# Nanobody mutations against a plant protein kinase domain

The target was a protein kinase domain-containing protein from Mesangiospermae.

Target sequence: MHYMAPEARMAAHKLSPKCDVYSFGIVLLEMLTGRTPDNGGINSDGKGLESFVRKAFRQRRPLTEIIDPMLLQEVHAKKQVVRAFHIALNCTELDPEVRPKMRLVSDSLDRI

Starting nanobody, numbered sequentially: EVQLVESGGGLVQAGGSLRLSCVASGITISNLFMAWYRQPPGNERDWVATIDGDDTYYADSVKGRFTVSRDNAKNTLYLQMNSLEPEDTATYYCWDFGDGIWGQGTLVTVSS

Co-folded model of the target and the binder:
């Protein structure tokens, strides 16, 4: 449910490869933040993990408040973390047409 | 309502320079995570550059040639493009991490 693309939740006939891209984006957000998609129901506006992350960026919250603390011990390059958030947020765009194809996602991750 | 409006595109000869502008309204862009993307004809949008506070990040294909910056007083994001090559031909978009908003884009055509 929480990994499922919004359009797939509303109508099964709207399933496409872009739904898988969305689900991957949610997984990536989980890895980066250490938060489950269900923890989105605990955030300040009751929305999911994707919405939580976007709101945090809009509010200029320090990355140290968003990133999984375990990653802070092992990641020294701010660029790599920022780039990964880029990819995850592009994958979880509401409009499936603006989401990247999975090959572009894979290539982008290789270039971090 | 949040809006991003790109401008400054046009026809330029290889080796030339252009400066693109992205004027934001409905949000204050100071210290926001913002990015430039480009979509070459017949291809997907691909990442170009990101600005996060004073930190900047660039795709390998543009590193050393492009510079992203912002003017907080004008609420405007810039992309200075130098040493342009025909493969830089694309529609350029600015993008706001927090709101997931894209502008309409500005076309850059680099001729040999």
């Amino acid at each position: 449910m929480h990994y499922m693309a919004p359009e797939a939740r509303m109508a099964a006939h709207k399933l496409s490869p872009k739904c898988d891209v969305y689900s991957f984006g949610i997984v990536l957000l989980e890895m980066l933040t250490g938060r489950t998609p269900d923890n989105g129901g605990i955030n300040s506006d009751g929305k999911g993990l994707e919405s939580f992350v976007r709101k945090a960026f809009r509010q200029r919250r320090p990355l140290t408040e968003i990133i999984d603390p375990m990653l802070l011990q092992e990641v020294h390059a701010k660029k790599q973390v920022v780039r990964a958030f880029h990819i995850a947020l592009n994958c979880t765009e509401l409009d499936p047409e603006v989401r990247p194809k999975m090959r572009l996602v894979s290539d982008s991750l290789d270039r971090i | 309502e949040v809006q991003l409006v790109e401008s400054g595109g046009g026809l330029v000869q290889a080796g030339g320079s252009l400066r693109l502008s992205c004027v934001a309204s409905g949000i204050t862009i100071s210290n926001l995570f913002m990015a430039w993307y480009r979509q070459p004809p017949g291809n997907e949008r691909d990442w170009v550059a990101t600005i996060d506070g004073d930190d900047t990040y660039y795709a390998d294909s543009v590193k050393g040639r492009f510079t992203v910056s912002r003017d907080n007083a004008k609420n405007t994001l810039y992309l200075q493009m130098n040493s342009l090559e025909p493969e830089d031909t694309a529609t350029y978009y600015c993008w706001d991490f927090g709101d997931g908003i894209w502008g309409q884009g500005t076309l850059v055509t680099v001729s040999s």

All structures and binding effects are computed predictions and may be mistaken.

## 1. Candidate Asp55Glu/Phe97Trp/Asp99Leu

Asp55Glu/Phe97Trp/Asp99Leu was expected to reduce affinity. In the parent sequence, Asp55 (CDR2) and Asp99 (CDR3) formed salt bridges with target Lys78 and Arg58, respectively, while Phe97 (CDR3) packed against target Phe57, His86 and Leu89. The candidate could not be placed reliably; lost charge or added bulk may have contributed.

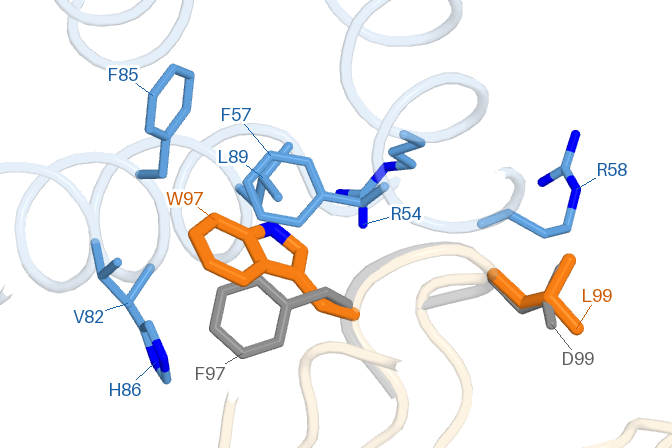
Phe97Trp/Asp99Leu overlaid on the parent pose near target Phe57, Arg58 and His86, with old side chains gray, new ones orange and target residues blue. Dashes in these pictures mark polar contacts in a single prediction; the text follows the consensus of the predictions, so the two can differ.

## 2. Candidate Gly98Gln

Gly98Gln made binding less likely, by the model. The backbone of Gly98 in CDR3 had hydrogen-bonded to target Arg58, and the candidate's position was uncertain. Glycine may allow a close approach or backbone shape that larger residues cannot.

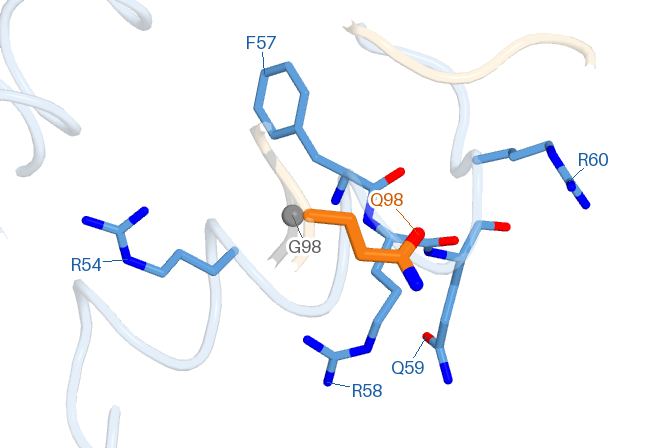
Gly98Gln overlaid on the parent pose near target Phe57 and Arg58.

## 3. Candidate Asp52Glu

Asp52Glu was expected to enhance affinity and became the parent sequence. The longer CDR2 side chain kept the salt bridge to target Lys78, perhaps with better reach. Binder Trp47 gained packing against target His86, and binder Tyr57 against target Val82, which binder Phe33 ceased to touch.

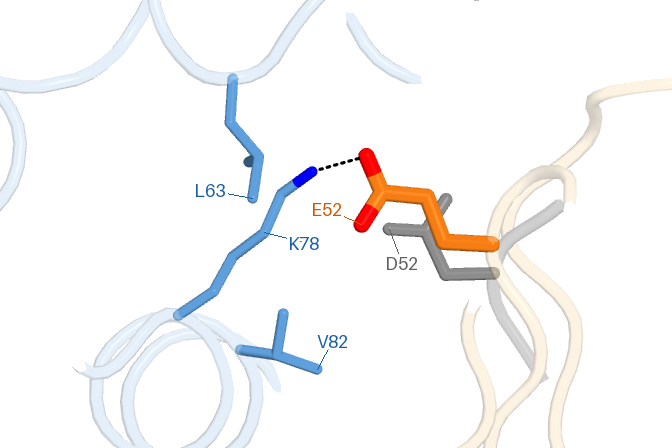
Asp52Glu with target Leu63, Lys78 and Val82.

## 4. Candidate Phe33Leu/Trp95Ile/Gly98Tyr

With Phe33Leu/Trp95Ile/Gly98Tyr, binding was far less likely, by the model. Phe33 (CDR1) had rested against target Phe57 and Leu63, and Trp95 (CDR3) against target His86 and Leu89. No dependable pose emerged. Removing both aromatic side chains while enlarging Gly98 may have spoiled the fit.

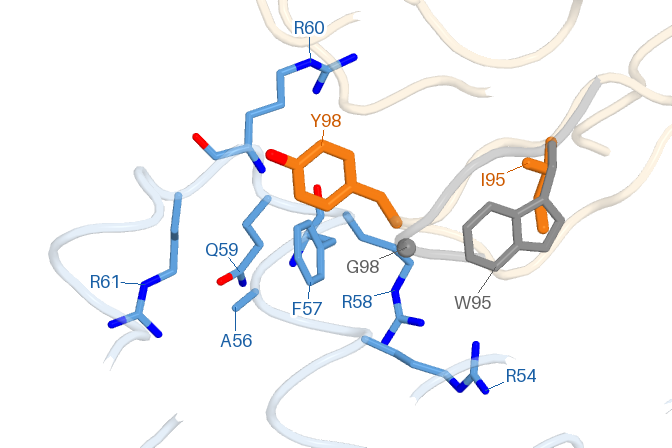
Trp95Ile/Gly98Tyr overlaid on the parent pose near target Phe57 and Arg58.

## 5. Candidate Phe97Leu

Phe97Leu alone was expected to reduce affinity sharply. The binder's ring had packed against target Phe57 and His86, and without it the binding mode was unresolved. Leucine is also hydrophobic, so the flat aromatic shape probably mattered.

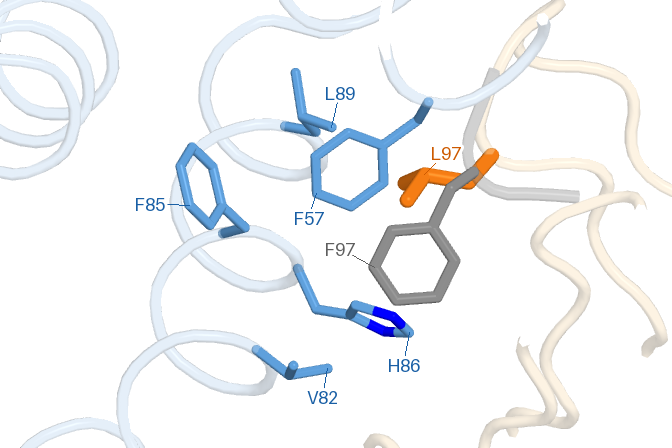
Phe97Leu with target Phe57, His86 and Leu89.

## 6. Candidate Thr50Ser/Tyr57Asn/Asp99Gln

Thr50Ser/Tyr57Asn/Asp99Gln was much less likely to bind, by the model. In CDR2, Thr50 had hydrogen-bonded to target His86, and Tyr57 had packed against target Lys79 and Val82. The mutations reduced nonpolar surface and removed the charge that paired binder Asp99 with target Arg58. Without a trustworthy pose, their effects could not be separated.

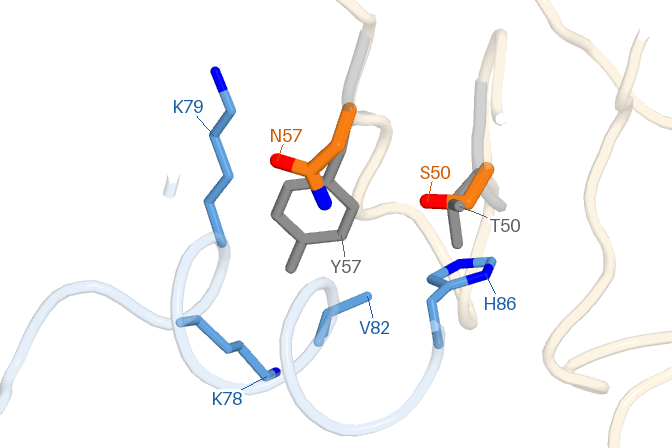
Thr50Ser/Tyr57Asn overlaid on the parent pose near target Lys79, Val82 and His86.

## 7. Candidate Phe33Ile/Thr50Asn

A large reduction in affinity was expected from Phe33Ile/Thr50Asn. It replaced the ring lying against target Phe57 and Leu63 and reshaped the hydrogen-bond partner of target His86. Either change could explain why the model settled on no clear complex.

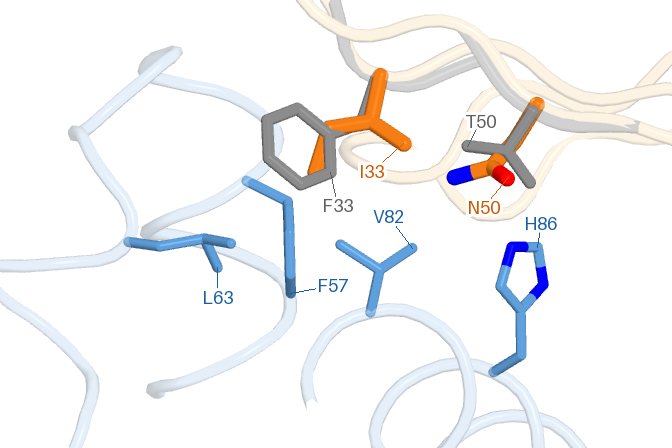
Phe33Ile/Thr50Asn overlaid on the parent pose near target Phe57, Leu63 and His86.

## 8. Candidate Phe33Ile/Gly98Gln

By the model, Phe33Ile/Gly98Gln was far less likely to bind. Its placement was doubtful, leaving the packing on target Phe57 and Leu63 and the backbone bond to target Arg58 unconfirmed. Gly98Gln had already been unfavorable alone, so Phe33Ile could not be singled out.

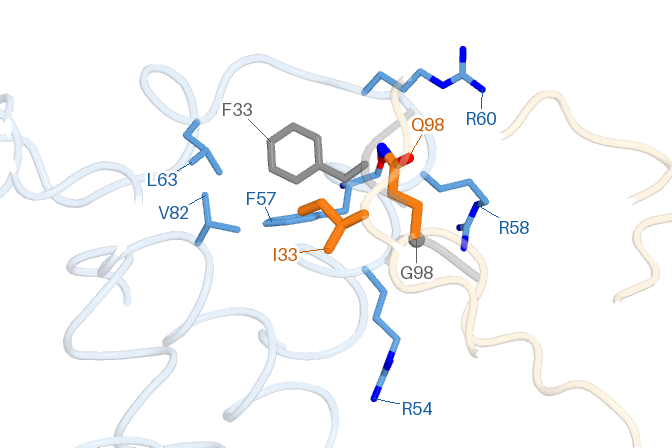
Phe33Ile/Gly98Gln with target Phe57, Arg58 and Leu63.

## 9. Candidate Leu32Asn/Asp55Glu/Gly98Tyr

Leu32Asn/Asp55Glu/Gly98Tyr was expected to reduce affinity substantially. Leu32 (CDR1) had packed against target Arg60, a role less suited to polar asparagine. The acid facing target Lys78 was also lengthened, and Gly98 gave way to a bulky ring. No reliable structure was available to distinguish these causes.

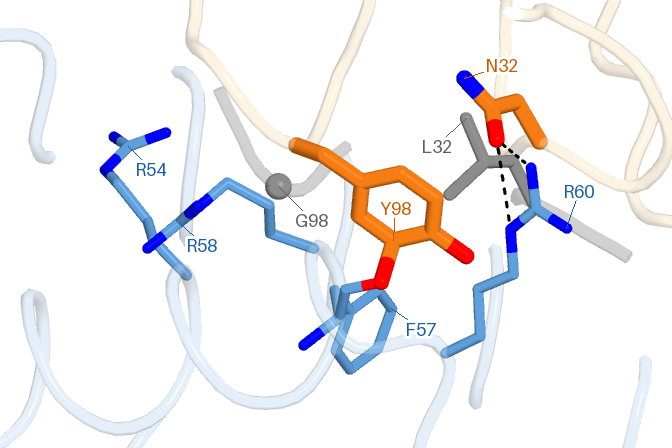
Leu32Asn/Gly98Tyr with target Arg58 and Arg60.

## 10. Candidate Gly98Asp

Gly98Asp left the nanobody much less likely to bind, by the model, and without a well-defined pose. Although an acid might seem suited to target Arg58, the parent's contact came from the backbone. As with glutamine, the position appeared intolerant of an added side chain.

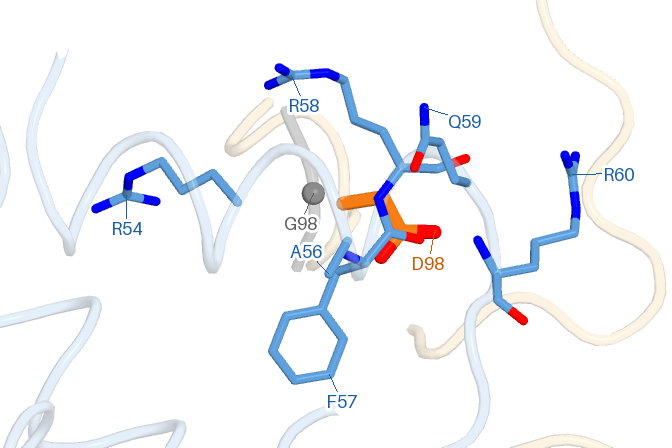
Gly98Asp overlaid on the parent pose near target Arg54, Arg58 and Arg60.

## 11. Candidate Asp55Lys/Phe97His

Affinity was expected to fall steeply with Asp55Lys/Phe97His. Lysine put a positive charge where aspartate had paired with target Lys78, and histidine offered target Phe57 and His86 a smaller, more polar ring. Both were plausible liabilities, but the modelled complex was too uncertain to tell.

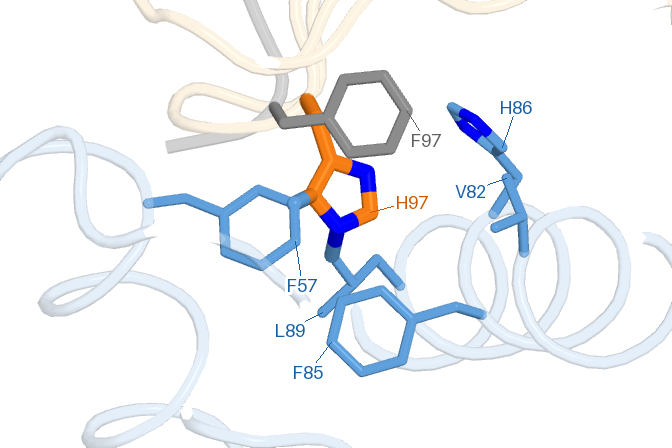
Phe97His with target Phe57, His86 and Leu89.

## 12. Candidate Phe97Tyr/Gly100Met

Phe97Tyr/Gly100Met was also far less likely to bind, by the model. Gly100 (CDR3) had only grazed target Arg54 and Glu93. The candidate lacked a credible pose; methionine may have suited those charged neighbors poorly, or tyrosine's hydroxyl may have disturbed packing against target Phe57 and His86.

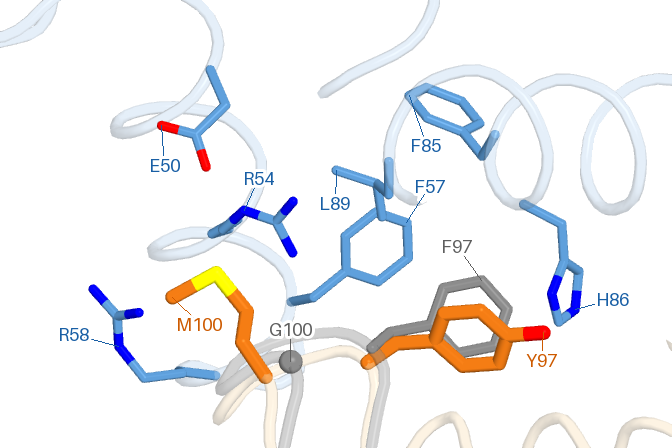
Phe97Tyr/Gly100Met overlaid on the parent pose near target Arg54, Phe57 and His86.

## 13. Candidate Glu52Leu/Tyr57Asp

Glu52Leu/Tyr57Asp was expected to enhance affinity and became the new parent sequence. Binder position 52 traded its salt bridge with target Lys78 for hydrophobic packing on target Phe57 and Leu63. Binder position 57 made the opposite exchange, leaving target Lys79 and Val82 for a salt bridge with Arg83.

Nearby, binder Phe33 shifted from target Leu63 to Val82, and the backbone of binder Tyr58 bonded to target Arg83. Binder Asp46 lost its salt bridge to target Arg111. Neither mutation could be credited alone.

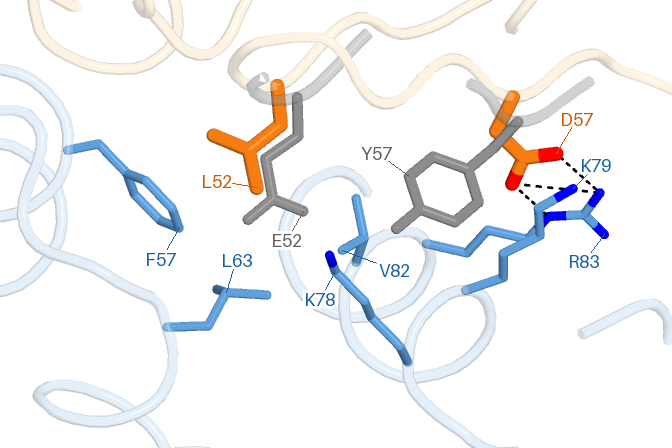
Glu52Leu/Tyr57Asp with target Phe57, Leu63, Lys78 and Arg83.

## 14. Candidate Asp57Phe/Asp99Asn

Asp57Phe/Asp99Asn lowered the likelihood of binding, by the model. Binder Phe57 packed against target Lys78, Lys79 and Val82 instead of pairing with Arg83, while binder Asn99 still touched target Arg58 but without a salt bridge. These lost charge pairs may have outweighed the gains, which included a salt bridge from binder Asp60 to target Lys79.

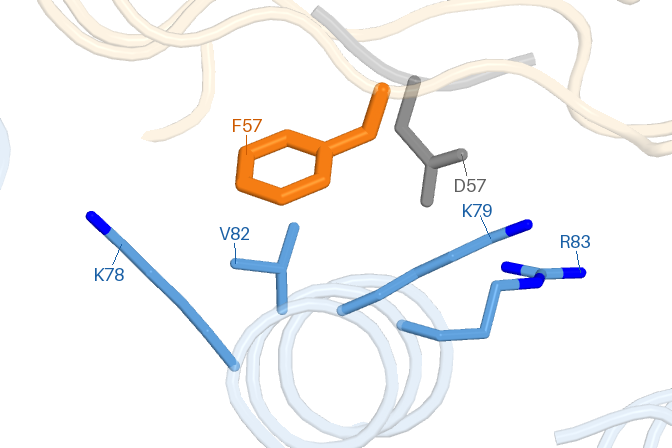
Asp57Phe with target Lys78, Lys79, Val82 and Arg83.

## 15. Candidate Phe33Tyr/Asp57Phe/Gly100His

Phe33Tyr/Asp57Phe/Gly100His was expected to enhance affinity and was carried forward. Binder Tyr33 kept the packing on target Phe57, exchanged Val82 and His86 for Leu63, and hydrogen-bonded to the Leu63 backbone. Where glycine had made little contact, binder His100 hydrogen-bonded to target Glu50, Arg54 and Glu93 and packed against Arg54, Glu93 and Leu94. Histidine can both donate and accept hydrogen bonds, which probably suited this mixed-charge patch.

Binder Phe57 again lay against target Lys78, Lys79 and Val82. The different outcome from candidate 14 therefore probably reflected Tyr33, His100, the retained Asp99 or some combination.

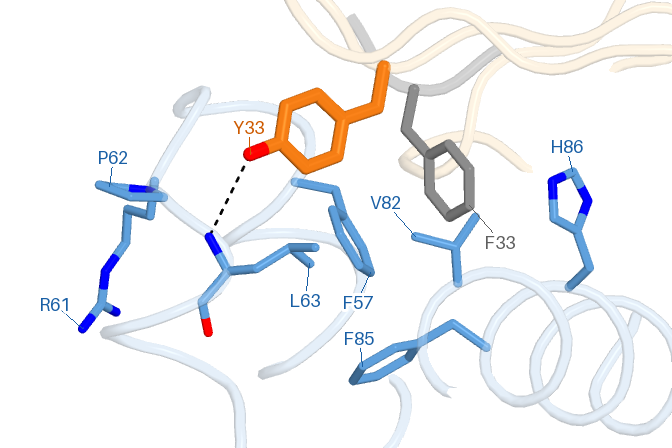
Phe33Tyr with target Phe57, Leu63 and Val82.

## 16. Candidate Phe97Met

Phe97Met was expected to reduce affinity. Methionine still touched target Phe57 and His86 and made a backbone hydrogen bond to Arg54, but lost Leu89. Binder Tyr33 also lost both its contacts with target Leu63, suggesting that the Phe97 ring helped organize the neighboring interface.

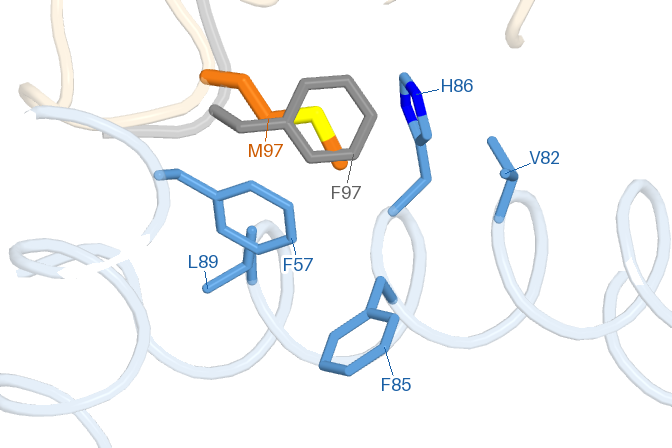
Phe97Met with target Phe57, His86 and Leu89.

## Final design and target preferences

Candidate 15 was best overall, differing from the start by Phe33Tyr/Asp52Leu/Tyr57Phe/Gly100His. By the model, it was far more likely to bind than the starting nanobody, although its interface was predicted with only moderate confidence.

Final sequence: EVQLVESGGGLVQAGGSLRLSCVASGITISNLYMAWYRQPPGNERDWVATILGDDTFYADSVKGRFTVSRDNAKNTLYLQMNSLEPEDTATYYCWDFGDHIWGQGTLVTVSS

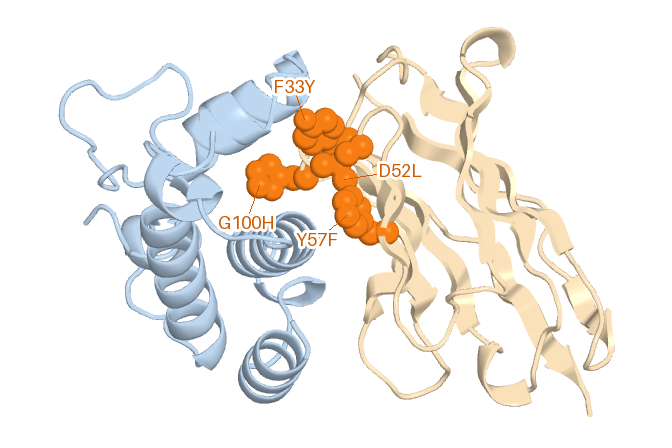
The final complex, with the target pale blue, the binder pale orange and side chains differing from the start as orange spheres.

The predictions favored an aromatic core of binder Tyr33, Trp95 and Phe97 over target Phe57, Leu63, His86 and Leu89, beside Gly98 for the backbone bond to target Arg58. Single mutations supported Phe97 and Gly98 most directly. Evidence from combined mutations favored hydrophobic Leu52 and Phe57 on the binder against target Val82, and polar His100 facing target Glu50, Arg54 and Glu93.

Around this core, binder Tyr37 and Thr50 hydrogen-bonded to target His86, and binder Asp46, Asp55 and Asp60 paired with target Arg111, Lys78 and Lys79, respectively. The predictions argued against replacing binder Phe97 or Gly98 and, less directly, against aliphatic residues at binder position 33 or loss of the acids at 55 and 99.